The target is a fibronectin type-III domain of human receptor-type tyrosine-protein phosphatase beta.

Target sequence: PLAVLQLRVKHANETSLSIMWQTPVAEWEKYIISLADRDLLLIHKSLSKDAKEFTFTDLVPGRKYMATVTSISGDLKNSSSVKGRT

Starting nanobody, numbered sequentially like the target: QVQLQESGGGLVQAGGSLRLSCAASGGTFGFEAMAWFRQAPGKAREFAAGINLDGSYIDYEDSVKGRFTISRDNAKNTMYLQMNSLKPEDTAVYYCAASDEYSRYRLRREKYYDYWGKGTQVTVSS

This is the structural model for those sequences.
Amino acid sequence: PLAVLQLRVKHANETSLSIMWQTPVAEWEKYIISLADRDLLLIHKSLSKDAKEFTFTDLVPGRKYMATVTSISGDLKNSSSVKGRT
Amino acid sequence: QVQLQESGGGLVQAGGSLRLSCAASGGTFGFEAMAWFRQAPGKAREFAAGINLDGSYIDYEDSVKGRFTISRDNAKNTMYLQMNSLKPEDTAVYYCAASDEYSRYRLRREKYYDYWGKGTQVTVSS
């Protein structure tokens, strides 16, 4: 599958970070979203193929995060990432 | 329908060991987070141990650290709690809990988990 398009931060506050994207141009089945602090995985979750945004909550204020959206089709995957700060 | 079933509880003397199991069924994917909570007589249910899907993050409540070991076998969708050096204070009903979301910041939170077992009694005698 192809990665999501135009992955970007929608908004952020002290404890939350919202991301949004446009669907890939090729077939996919679902997304996995994740949030990391450097190489430390903090949040991991599957989302339906209908998702176009997600909000991470209960975050530490004033910290940088890397949010990743992974498109899944069977065993194949592709990813796009964006940095955000609370 | 997701179902969690604990087993392995029982009566044991102080200093002894028990191994709890939690078998999960009815889900479409492996659970992103699983945990053991315990409830002693007359007390609130409290976090004991938690683990994410691939085991890369494990957390223990301070009073069990070094004595309890949480693990999971994802091929069997089963989580374990090896309890060594048991103390009378470990006497409780032990509950298995699971969530479809892993969050490092919420692993200890009771309300974070959507799926719960019925519990298994562990009794540690002097």

All structures and binding changes here are computed predictions, not measurements.

Problem: How does the starting nanobody respond to D100L/E101Y in CDR3?

Solution: It ranks far lower, and the model cannot place it reliably. Binder D100 only grazes target H44 and K45, while E101 forms a salt bridge with K45. Removing both acids beside that lysine may be costly, but the two substitutions cannot be separated.

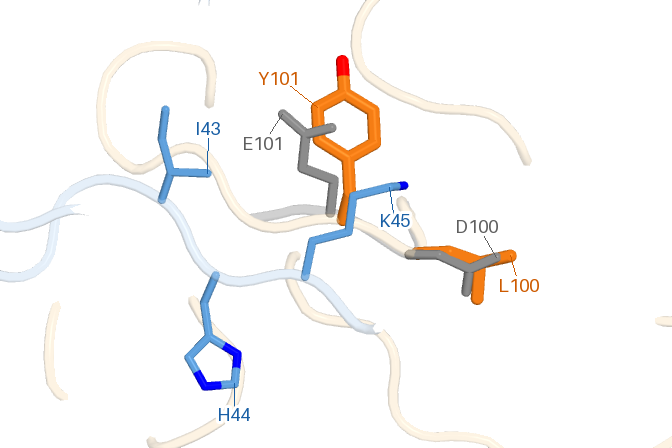
D100L/E101Y is overlaid on the earlier pose near target I43, H44 and K45, with old side chains gray, new ones orange and target residues blue. Throughout, dashed lines are the polar contacts of just the one model drawn; the text follows the consensus of the predictions, so the two can differ.

Problem: What does E101I do to the starting design?

Solution: Predicted affinity increases, making this the running best. Isoleucine gives up the salt bridge but lies against target I43 as well as K45. A compact nonpolar contact apparently outweighs both the charge pair and two other losses, from binder Y105 to target L59 and binder R106 to target T57.

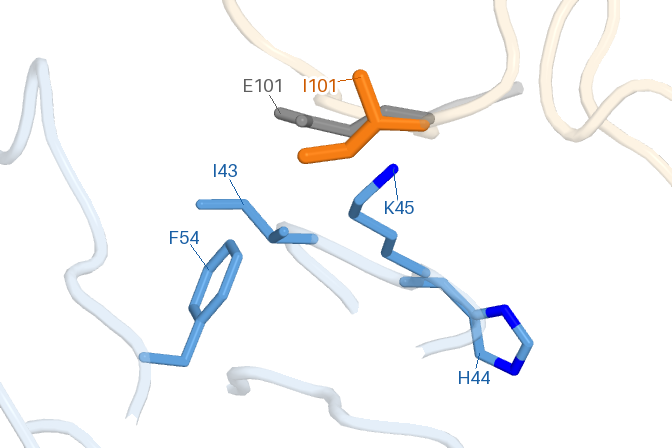
E101I is shown with target I43, K45 and F54.

Problem: What follows from adding L53Y in CDR2?

Solution: The mutant outperforms in silico and is carried forward. Leucine makes no consistent contact, whereas tyrosine reaches target L41 and H44, plausibly because its ring spans the gap. Binder F29 also gains contact with target S46.

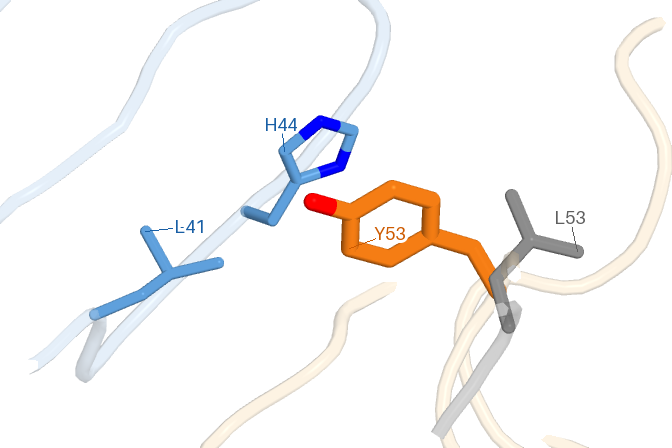
L53Y is shown with target L41 and H44.

Problem: How does Y53Q compare at the same position?

Solution: It ranks lower, so Y53 stays. Glutamine holds neither target L41 nor H44, and binder F29 loses target S46. A flexible amide seems a poor replacement for a broad aromatic face.

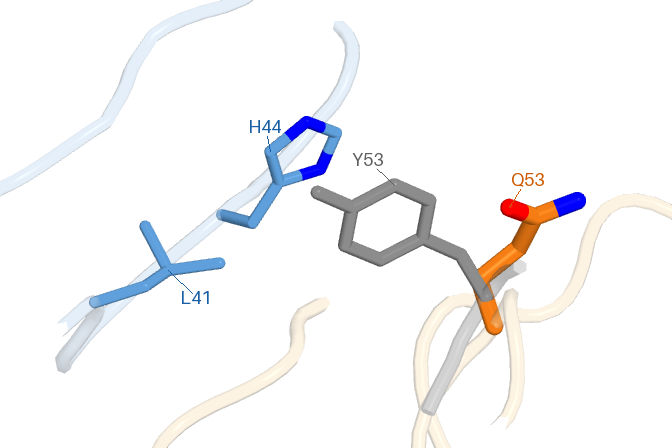
Y53Q is shown with target L41 and H44.

Problem: What happens with E32D/Y102W, in CDR1 and CDR3?

Solution: This mutant is more likely to bind, by the model, and becomes the running best. The shorter acid keeps its hydrogen bond to target H44 but loses those to S46. Tryptophan preserves the backbone pairing with H44 and adds L42 to the contacts with target L41, I43 and H44. Binder R104 gains a hydrogen bond to the target L41 backbone. A larger ring may suit this hydrophobic strand, though neither substitution is tested alone.

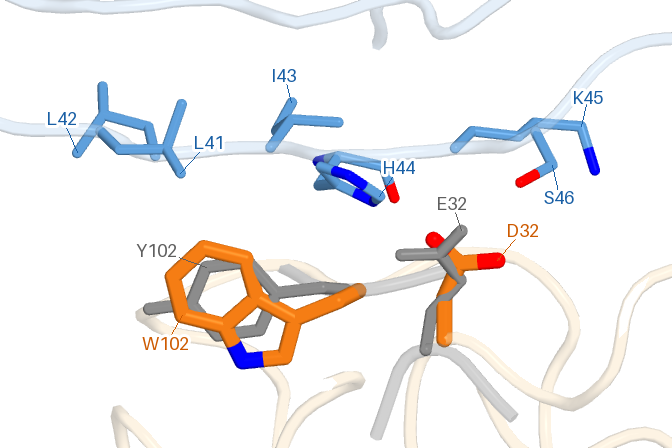
E32D/Y102W is shown with target L41 through S46.

Problem: What is the effect of Y53D in CDR2?

Solution: Predicted affinity decreases sharply, and the running best keeps tyrosine. Aspartate still touches target H44, and binder D32 even gains hydrogen bonds to target S46, so the contacts do not explain the drop. A charge near target L41 may be unfavorable.

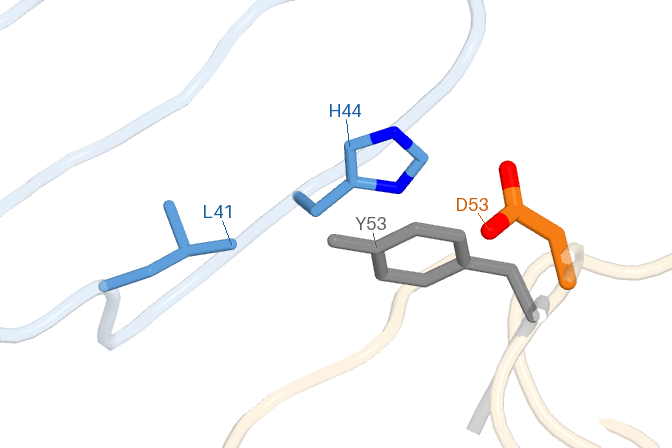
Y53D is shown with target L41 and H44.

Problem: How does D32E/I101L fare?

Solution: It underperforms badly in silico, with no dependable bound structure, and is discarded. In the running best, D32 hydrogen-bonds to target H44 and I101 rests against target I43 and K45. Earlier designs tolerate E32, which casts suspicion on leucine's different branching, but that remains an inference.

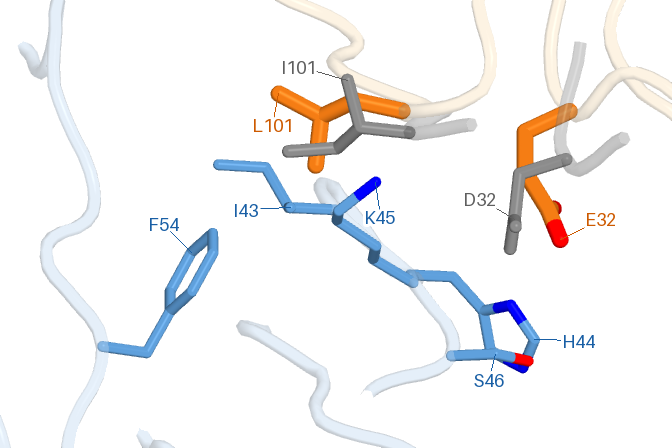
D32E/I101L is shown with target I43, H44, K45 and S46.

Problem: What does W102I/R106G do in CDR3?

Solution: The mutant is far less likely to bind, by the model, which finds no convincing placement. It removes both the ring covering target L41 through H44 and the arginine that forms a salt bridge with target D58. Either loss could matter, and both original residues stay.

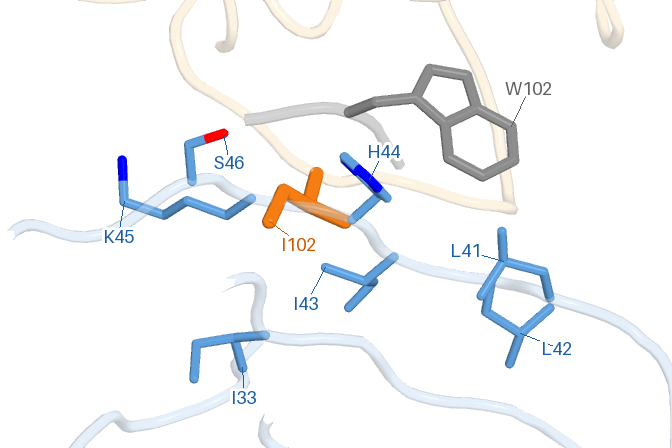
W102I is overlaid on the earlier pose beside target L41 through H44.

Problem: What if R106G is paired with R104Y instead?

Solution: This pair ranks lower and is dropped. Tyrosine keeps the contacts with target L40 and L42 and the backbone pairing with L42, but lacks arginine's hydrogen bond to the L41 backbone. Glycine leaves target D58 unengaged. The cost may come from either missing polar contact or from a looser loop.

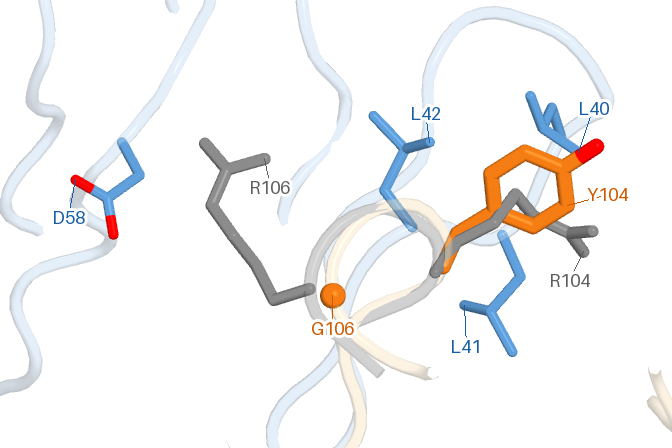
R104Y/R106G is shown with target L40, L41, L42 and D58.

Problem: How does R106H alone compare?

Solution: Predicted affinity is about the same, and the running best retains R106. Histidine only brushes target D58, and binder W102 loses its side-chain contact with target H44. The salt bridge to D58 therefore appears dispensable.

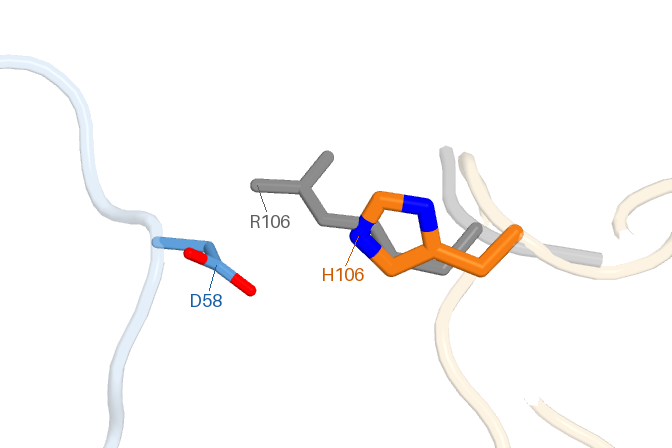
R106H is shown with target D58.

Problem: What comes of I101Y in CDR3?

Solution: The mutant ranks far lower, so I101 remains. Tyrosine keeps target I43 and K45 and also reaches F54, so lost contacts are not the explanation. The ring may be too bulky here, which would also fit the earlier D100L/E101Y result.

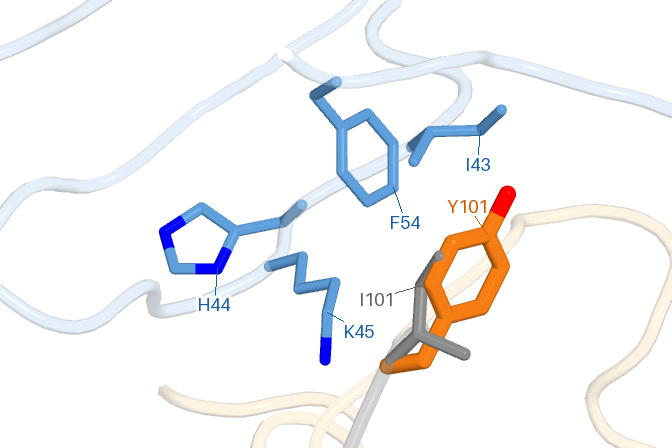
I101Y is shown with target I43, K45 and F54.

Problem: How does the design respond to D32S/D100S?

Solution: Predicted affinity decreases steeply, and both aspartates stay. S32 hydrogen-bonds to target H44 but no longer touches K45. D100, which by now forms a salt bridge with target K45, gives way to a serine offering only a hydrogen bond. Binder F29 also loses target L47. Stripping two negative charges from around the lysine is a plausible cause.

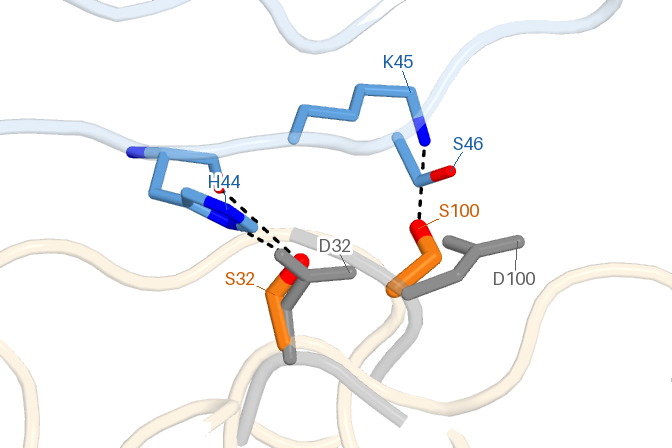
D32S/D100S is shown with target H44, K45 and S46.

Problem: What does S103N change in CDR3?

Solution: The mutant outperforms in silico and becomes the running best. Serine scarcely reaches target L42 and I43, whereas asparagine settles against I43. With no new hydrogen bond, the gain probably comes from filling space.

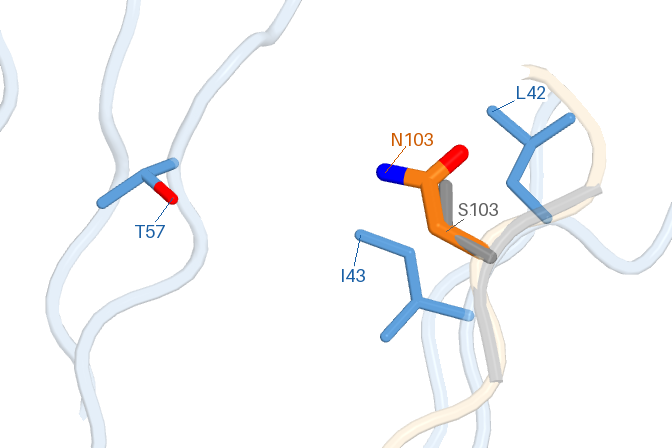
S103N is shown with target L42, I43 and T57.

Problem: What happens when F29Y in CDR1 joins R106H?

Solution: The pair ranks higher, and both are carried forward. Y29 touches the same target residues as phenylalanine: K30, S46, L47 and S48. H106 lies against target D58 without a salt bridge, and binder W102 again loses side-chain contact with target H44. R106H alone is neutral in an earlier design, which points tentatively to F29Y, though the contacts show no clear reason.

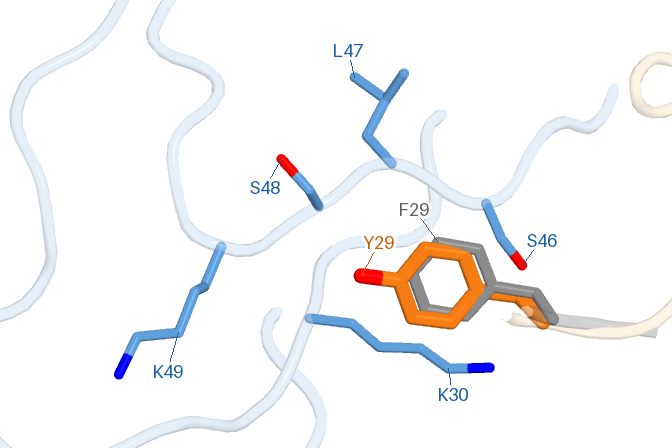
F29Y is shown with target K30, S46, L47 and S48.

Problem: What is the result of D100Q in CDR3?

Solution: The ranking is essentially unchanged, and the running best keeps D100. Glutamine loses the salt bridge to target K45 but preserves the hydrogen bond from its own backbone. This charge seems optional, at least while binder D32 is present.

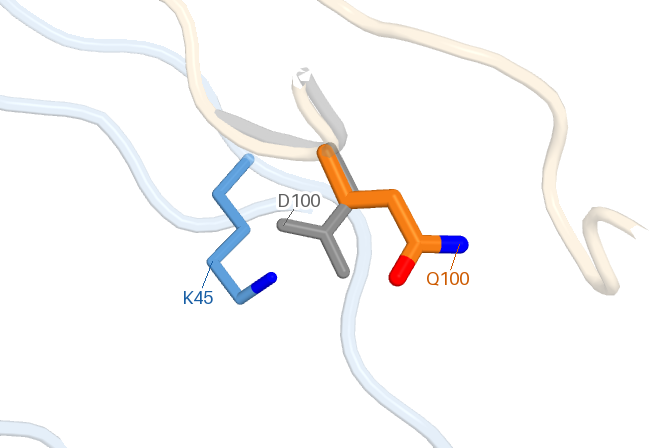
D100Q is shown with target K45.

Problem: How does N103M/R104D fare in CDR3?

Solution: It is much less likely to bind, by the model, and yields no trustworthy complex, so it is dropped. In the running best, N103 touches target I43, while R104 lies along target L40 and L42 and hydrogen-bonds to the strand's backbone. A short acid may suit those leucines poorly, but methionine could also contribute.

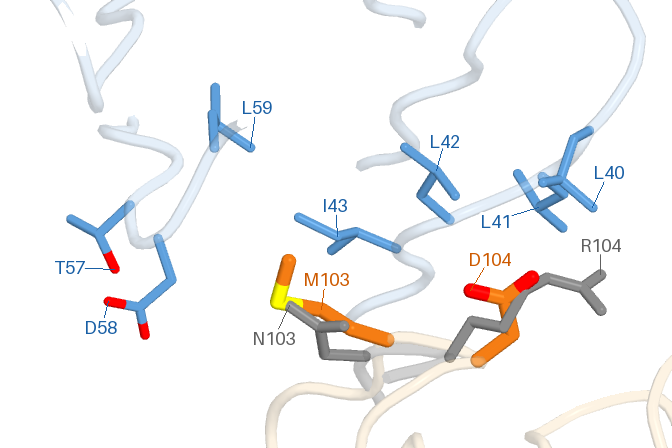
N103M/R104D is shown with target L40 through I43 and D58.

Problem: What does I101T do?

Solution: It underperforms in silico, and isoleucine stays. Threonine gains a hydrogen bond to target K45 but loses I43, and binder D100 loses its salt bridge to K45. Similar branching apparently cannot replace isoleucine's nonpolar reach.

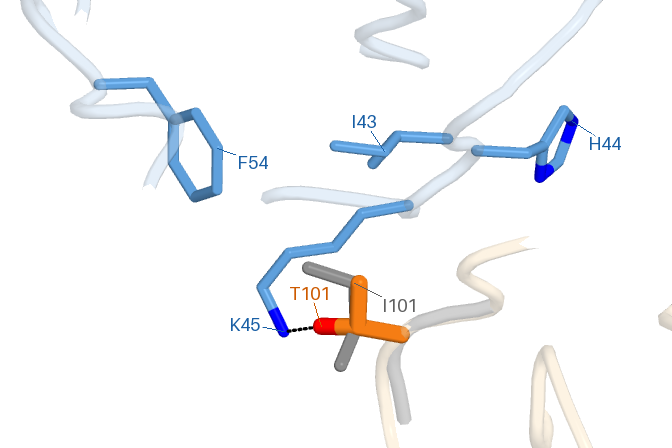
I101T is shown with target I43, K45 and F54.

The best design overall carries F29Y/E32D/L53Y/E101I/Y102W/S103N/R106H. It ranks far higher than the start, with a confidently predicted interface.

Final sequence: QVQLQESGGGLVQAGGSLRLSCAASGGTYGFDAMAWFRQAPGKAREFAAGINYDGSYIDYEDSVKGRFTISRDNAKNTMYLQMNSLKPEDTAVYYCAASDIWNRYHLRREKYYDYWGKGTQVTVSS

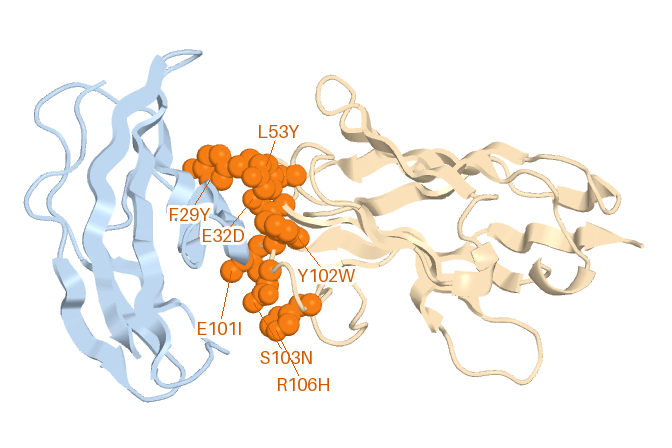
The final complex shows the target in pale blue and the binder in pale orange, with changed side chains as orange spheres.

The predictions favor a binder whose CDR3 runs along the target strand from L40 to K45, pairing backbones at binder positions 102 and 104. They favor isoleucine at 101 against target I43 and K45, a large aromatic at 102 over L41 through I43, asparagine at 103, and arginine at 104 beside L40 and L42. Around this core, binder Y53 covers target L41 and H44, D32 hydrogen-bonds to H44, and Y29 rests near S46 through S48.

The salt bridges from binder positions 100 and 106 each appear expendable. The predictions disfavor tyrosine or threonine at 101 and glutamine or aspartate at 53. On the weaker evidence of paired substitutions, they also argue against removing both acids at 32 and 100, shrinking 102, or placing an acid at 104.